Editing a minibinder against a putative pre-16S rRNA nuclease

The starting design was a 93-residue minibinder that laid two helices against a putative pre-16S rRNA nuclease from Eubacteriales. All structures and binding effects described here were computed, not measured.

Target: MIILGIDLGKARTGVAVCDRAEMLASPLCVIHERSKERLLERIAQLSEERRAEQIALGLPKNMDGSEGESAQNAREFGALLQEKTGLPVAFVDERGTTVTAHGYLNQTDVRGKKRKAVVDSVAAVIILQNYLDYRRNCL

Starting design: QSILQLFLLLMLFLAEKAKKDGVSDKEAIKLLKEFARNFFAVFFKELGDKKGEEEFEKMLDSMDDKEFRKFMYNLGKRNMSDDDFRRFKKFFQ

Modelled complex:
Amino acid sequence: MIILGIDLGKARTGVAVCDRAEMLASPLCVIHERSKERLLERIAQLSEERRAEQIALGLPKNMDGSEGESAQNAREFGALLQEKTGLPVAFVDERGTTVTAHGYLNQTDVRGKKRKAVVDSVAAVIILQNYLDYRRNCL
Amino acid sequence: QSILQLFLLLMLFLAEKAKKDGVSDKEAIKLLKEFARNFFAVFFKELGDKKGEEEFEKMLDSMDDKEFRKFMYNLGKRNMSDDDFRRFKKFFQ
């Protein structure tokens, strides 16, 4: 199954894609868009171009597992995305992913706005790879 | 520099996951090469450097699996900490 991984952001949204065999996630693009409607349209276009069959959307829970505003925004976006694309949307817990991405940034001293966009694509890869691991081990 | 180090750490993460999942060495190298292509395609697009993207893709396409392993080994040796490189080199020897 070809699956898109999404790291939803206010100004930049990272997108990853996997191979048909679901072995490895890789970066696809970064969408520079603040408009929810235009972002939905861009993701729908990408899903069609790549023949995606599912979307894995990051769910930014608080470290204690509770859901704040960011998690609610992701759930709302996921519902709109499923409506627009007709594709199932799975939510992926970002807690470990966020720590890992920040850890790599601290080790590498990544700076600049353009470099931060690359980081968003990394987070999307980690989200999708964690989802692929879940599918293999728990489904 | 910093982007290169981020790339190498993510390559290590993905290589370790592929091995844990029982992916063959040959298939893992193919997937990691495709990851490298896509990572730097995003990087060059964000810089607005179409020529850099095209030249990097041509370089990767010219490499067989042995050449790619050696390329990654040398890149890791030059740019990773000793601890991270000890884990990394196992996948690219």

The binder's first helix set Leu6, Leu9, Leu10 and Phe13 against a target surface that included Tyr104, Thr108 and Val122, while binder Lys17 and Asp21 reached target Asp133 and Arg136. The second helix gathered Phe35, Asn38, Phe39 and Val42 around target Pro27. Each round was built on, and compared with, the best design so far, called the working design.

1. Predicted binding, given Asp21Tyr, rose sharply. The aspartate, on the first helix, had formed a salt bridge with target Arg136 but sat near the like charge of target Asp133. Tyrosine rested against both and hydrogen-bonded to Asp133, probably replacing repulsion with attraction. This became the working design.

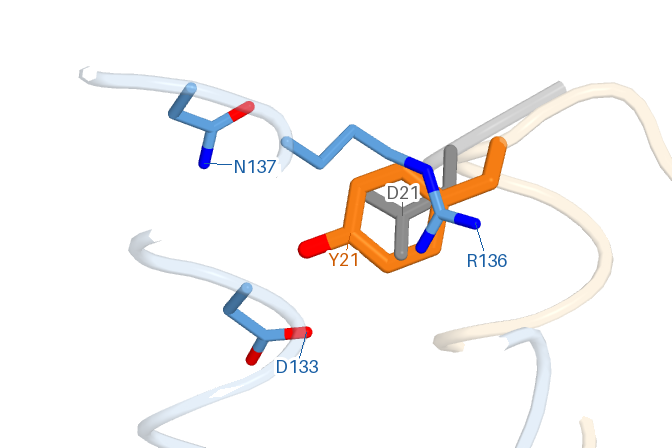
Asp21Tyr beside target Asp133 and Arg136, with the old side chain gray, the new one orange and target residues blue. In every panel, a dashed line is a polar contact in that particular model; the text goes by what most predictions agree on, which may be fewer bonds.

2. As for Val42Ala, the binder ended up with much weaker predicted binding. Valine on the second helix had leaned on target Pro27, whereas alanine only grazed it, apparently too short to keep that nonpolar contact. Val42 stayed.

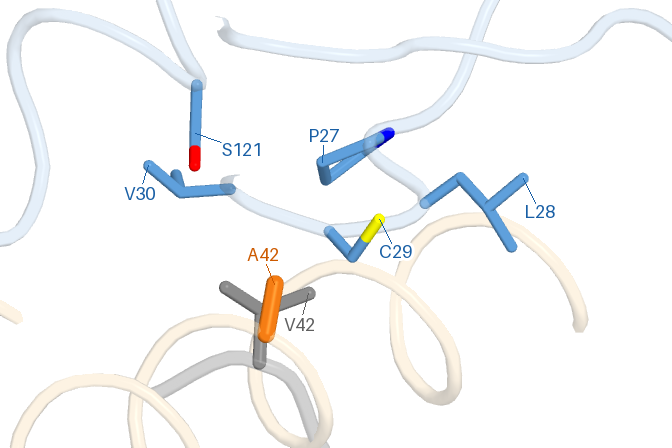
Val42Ala near target Pro27, Leu28 and Ser121.

3. There was reason to expect that Leu32Ala/Phe39Tyr/Glu46Ser made binding far weaker. On the second helix, Leu32 had brushed target Leu24, Phe39 had met target Pro27, and Glu46 had hydrogen-bonded to target His32. The variant could not be placed reliably on the target, leaving the cause unclear, and it was discarded.

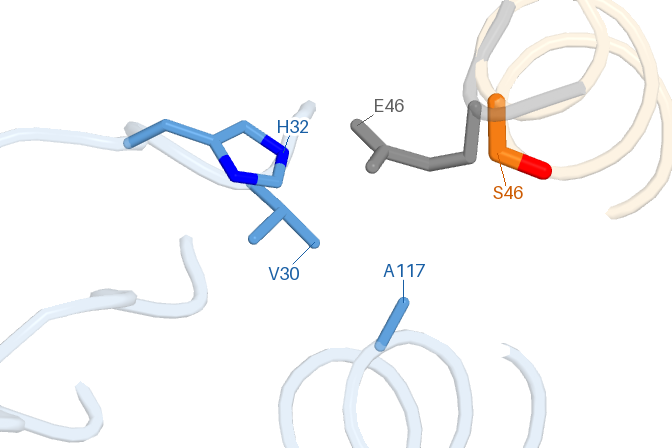
Glu46Ser near target Val30, His32 and Ala117.

4. The Leu10Met/Phe13Pro/Val42Ala mutant looked like a large step backward in the predictions and was dropped. Methionine kept leucine's partners and added target Val125, but proline lost phenylalanine's contact with target Gln129 and may have distorted the first helix. Val42Ala had already hurt alone, so the others' share was uncertain.

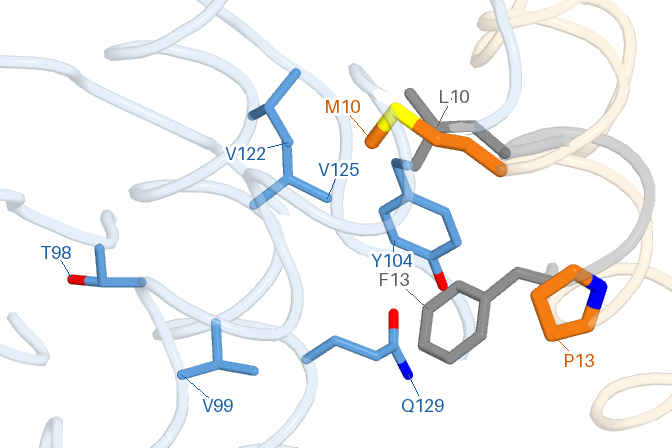
Leu10Met/Phe13Pro near target Tyr104, Val122, Val125 and Gln129.

5. Modelled binding, given Ser2Phe/Leu6Ile/Phe43Leu, dropped. At the start of the first helix, phenylalanine gave up serine's hydrogen bonds to the backbone of target Thr108 and Asp109, a plausible cost. Binder Ile6 traded target Val122 for Leu105 and Thr108, and binder position 43 remained in marginal contact. None of the edits was kept.

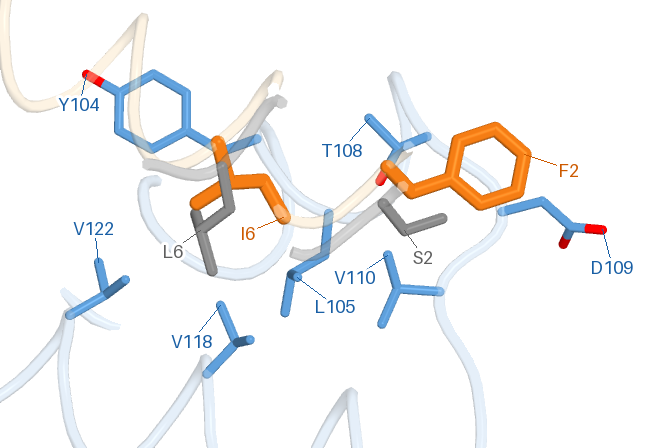
Ser2Phe/Leu6Ile near target Tyr104, Thr108, Asp109 and Val118.

6. With Leu9Met/Tyr21Trp/Phe39Ile, the binder was predicted to bind worse. Methionine lost target Gln107 but hydrogen-bonded through its backbone to target Tyr104, tryptophan kept the hydrogen bond to target Asp133, and isoleucine still met target Pro27. These largely preserved contacts did not explain the decline, although binder Ser2, Ile3 and Leu31 lost some packing elsewhere. The working design stood.

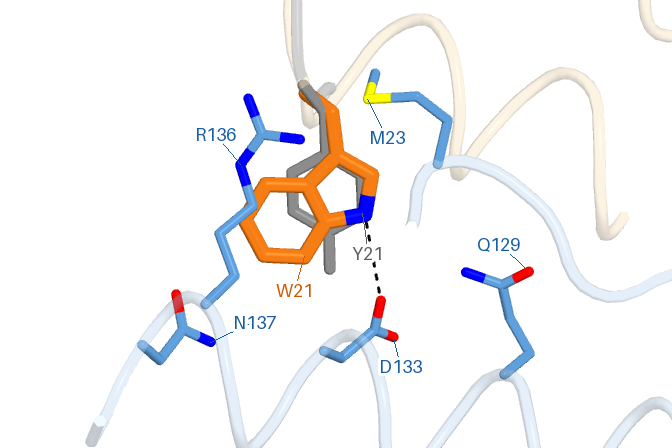
Tyr21Trp near target Met23, Asp133 and Arg136.

7. There was reason to expect that Leu6Ala made binding weaker. Leucine on the first helix had nestled against target Tyr104, Val118 and Val122, while alanine merely skimmed target Leu105. This hydrophobic patch seemed to need more nonpolar bulk, and Leu6 stayed.

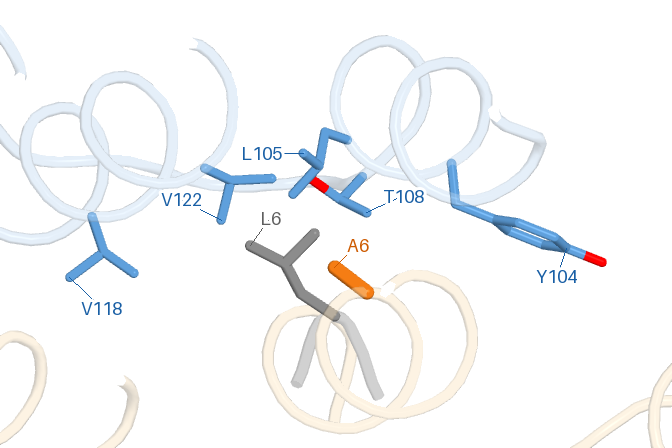
Leu6Ala near target Tyr104, Leu105, Val118 and Val122.

8. The Tyr21Arg/Val23Ala mutant looked like an improvement in the predictions. Arginine replaced tyrosine's hydrogen bond to target Asp133 with a salt bridge and hydrogen-bonded to the backbone of target Glu22 and Leu132, perhaps outweighing the nearby positive charge of target Arg136. In the binder's loop, alanine touched target Met23 as valine had. Neither edit was tested alone, and both entered the working design.

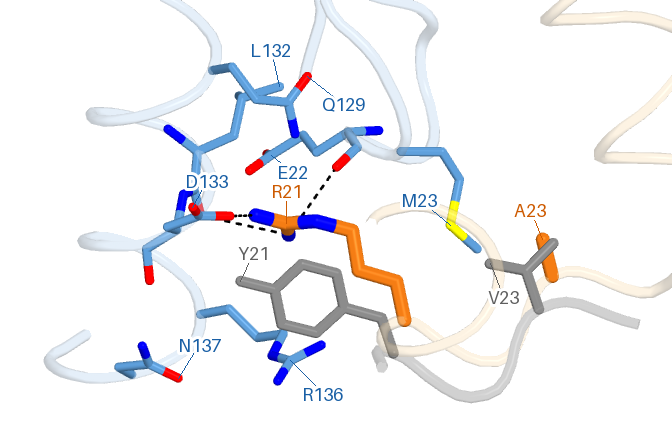
Tyr21Arg/Val23Ala near target Glu22, Met23, Leu132, Asp133 and Arg136.

9. Computed binding, given Leu14Lys, fell steeply. Leucine on the first helix had rested against target Leu24 and Gln129. Lysine kept the former contact and hydrogen-bonded to Gln129 and the backbone of target Ala25, while binder Phe13 and Lys17 lost packing against target Gln129 and Asp133, respectively. Placing a charge in this setting may have cost more than the new bonds repaid, and the variant was set aside.

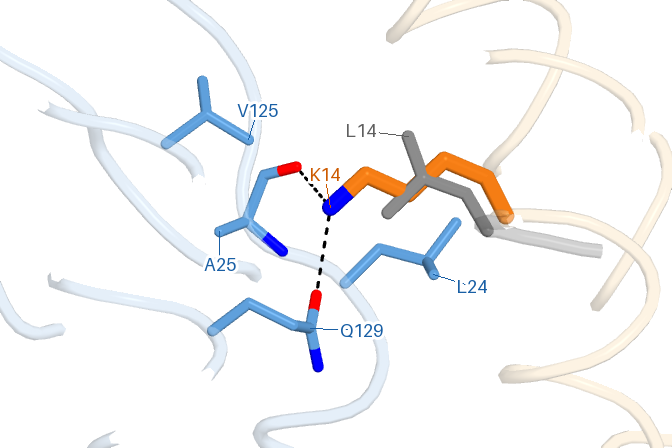
Leu14Lys near target Leu24, Ala25 and Gln129.

10. As for Gln5Arg/Leu10Met/Leu14Lys, the binder ended up with far weaker predicted binding. Along the first helix, Gln5 had touched target Thr108, Leu10 had met target Tyr104, and Leu14 had lain against target Leu24 and Gln129. No dependable model of the complex emerged to explain the loss, and the edits were dropped.

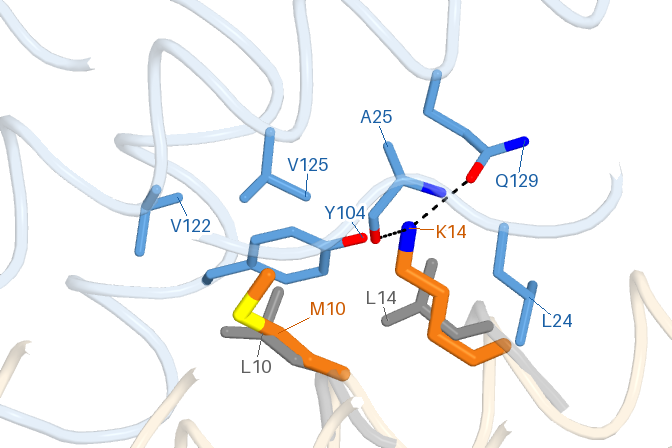
Leu10Met/Leu14Lys near target Leu24, Tyr104, Val122 and Gln129.

11. Leu14Arg/Phe35Tyr/Glu46His was expected to make binding much weaker. It put a charge at position 14, added a hydroxyl to a ring that had lain against target Ser26, Pro27 and Val125, and replaced the glutamate bonded to target His32. The bound arrangement was too uncertain to single out a cause, and the working design was unchanged.

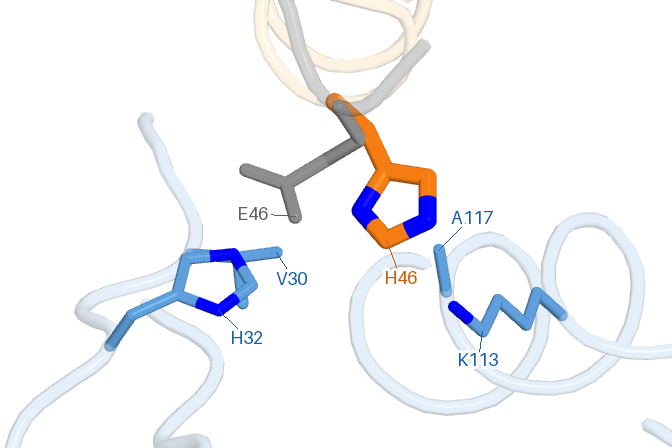
Glu46His near target Val30, His32 and Ala117.

12. The Leu6Lys mutant looked like a large step backward in the modelling. Leucine had been sitting among target Tyr104, Leu105, Thr108, Val110 and Val118, and with lysine the binder found no convincing placement. A charge probably suited this mostly nonpolar patch poorly, so Leu6 was retained.

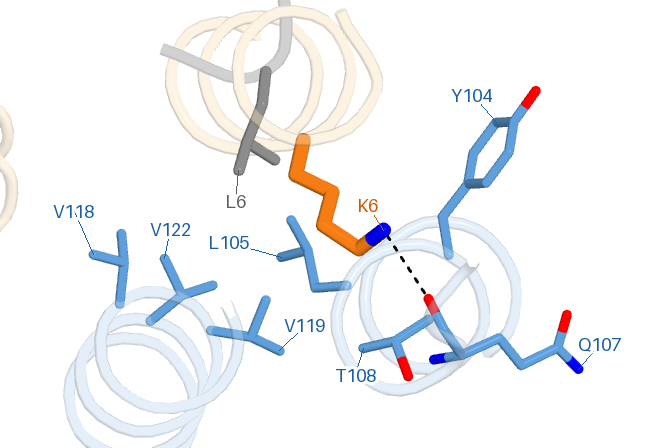
Leu6Lys near target Tyr104, Leu105, Thr108 and Val118.

13. Predicted binding, given Gln5Arg/Leu14Lys/Arg21Tyr, rose. Binder Arg5 kept glutamine's contact with target Thr108 and added a hydrogen bond to its backbone. Binder Tyr21 exchanged the salt bridge to target Asp133 for a hydrogen bond and removed a like charge beside target Arg136. Lysine made the same contacts as in round 9, where it had been very costly alone, so those contacts could not explain the reversal. Its effect may have depended on the accompanying edits, and all three entered the working design.

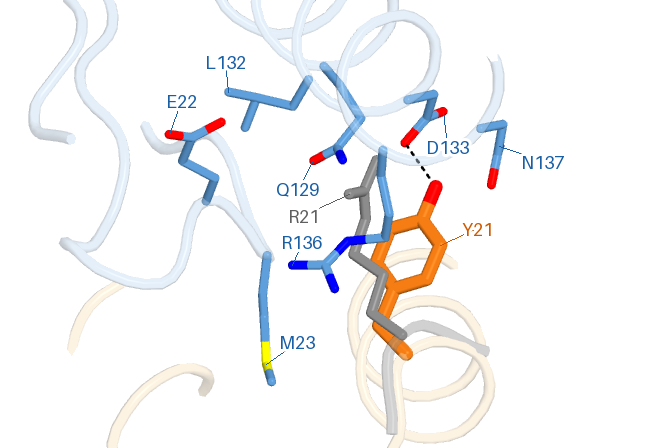
Arg21Tyr near target Met23, Asp133 and Arg136.

14. With Glu34Ile, the binder was computed to bind about as well as before. Glutamate on the second helix had made no lasting contact with the target, and isoleucine only brushed target Ser26. The position seemed peripheral to the interface, and Glu34 stayed.

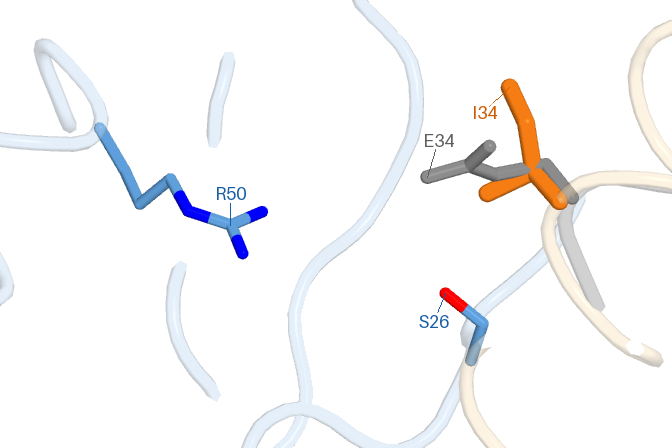
Glu34Ile near target Ser26 and Arg50.

15. There was reason to expect that Ser2Arg/Ile3Trp/Lys14Leu made binding far weaker. Arginine added contact with target Thr108, but tryptophan met target Lys114 in place of Val110 and Val118, and binder Arg5 lost its hold on Thr108. Leucine gave up lysine's hydrogen bonds. Bulky residues may have unsettled the start of the first helix, though no edit was isolated. The variant was discarded.

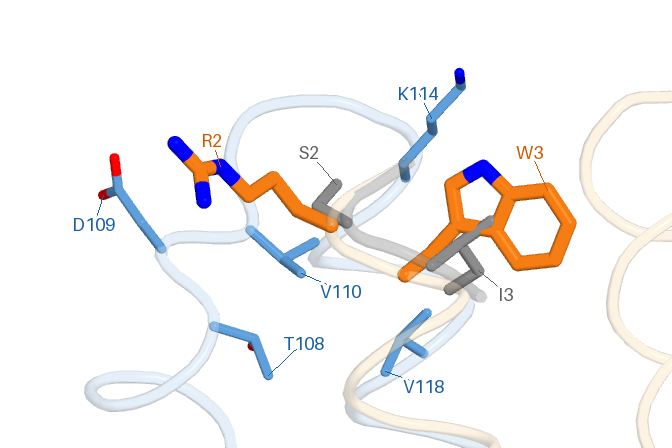
Ser2Arg/Ile3Trp near target Thr108, Val110, Lys114 and Val118.

16. The Ala23Val/Leu47Ser mutant looked like a major setback in the predictions. Valine touched target Met23 as alanine had. Leucine on the second helix had lain against target Lys113 and Ala117, whereas serine hardly reached target Lys114. That lost packing was a plausible cause, although the two edits were not separated. Neither was kept.

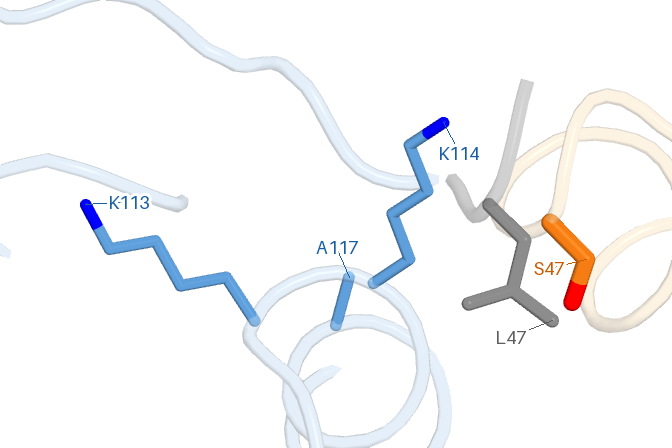
Leu47Ser near target Lys113, Lys114 and Ala117.

The best design overall came from round 13. It differed from the start by Gln5Arg/Leu14Lys/Asp21Tyr/Val23Ala and was predicted to bind far better, with a confidently modelled interface.

Final design: QSILRLFLLLMLFKAEKAKKYGASDKEAIKLLKEFARNFFAVFFKELGDKKGEEEFEKMLDSMDDKEFRKFMYNLGKRNMSDDDFRRFKKFFQ

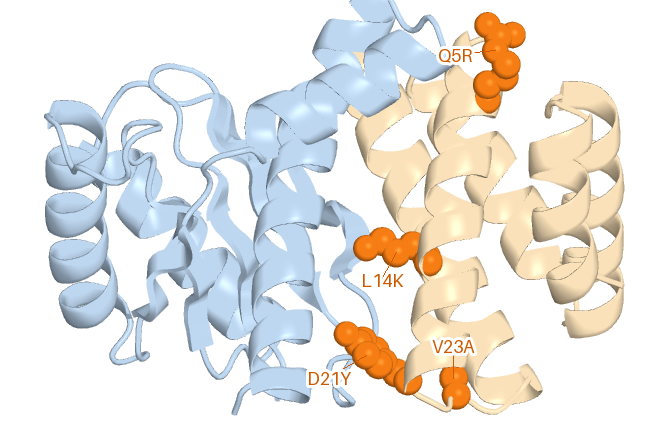
The final complex, with the target pale blue, the binder pale orange and the side chains that differ from the start as orange spheres.

Against this target, the predictions favored nonpolar packing from both binder helices. Leucine at position 6 suited the patch around target Tyr104 and Val118, and valine at 42 suited target Pro27. Edits made only in groups gave less direct support for keeping binder Ile3, Phe13, Phe35, Phe39 and Leu47, a small Ser2, and Glu46 facing target His32.

Beside target Asp133 and Arg136, the predictions favored tyrosine at binder position 21. Arginine there also appeared in an improved design, together with Ala23. Binder Arg5 and Lys14 offered hydrogen bonds to the target backbone, but were favored only in the combination that included Tyr21. The predictions argued against aspartate at 21, alanine at 6 or 42, lysine at 6, Leu14Lys on its own and, less certainly, proline within the first helix or bulky residues at its start.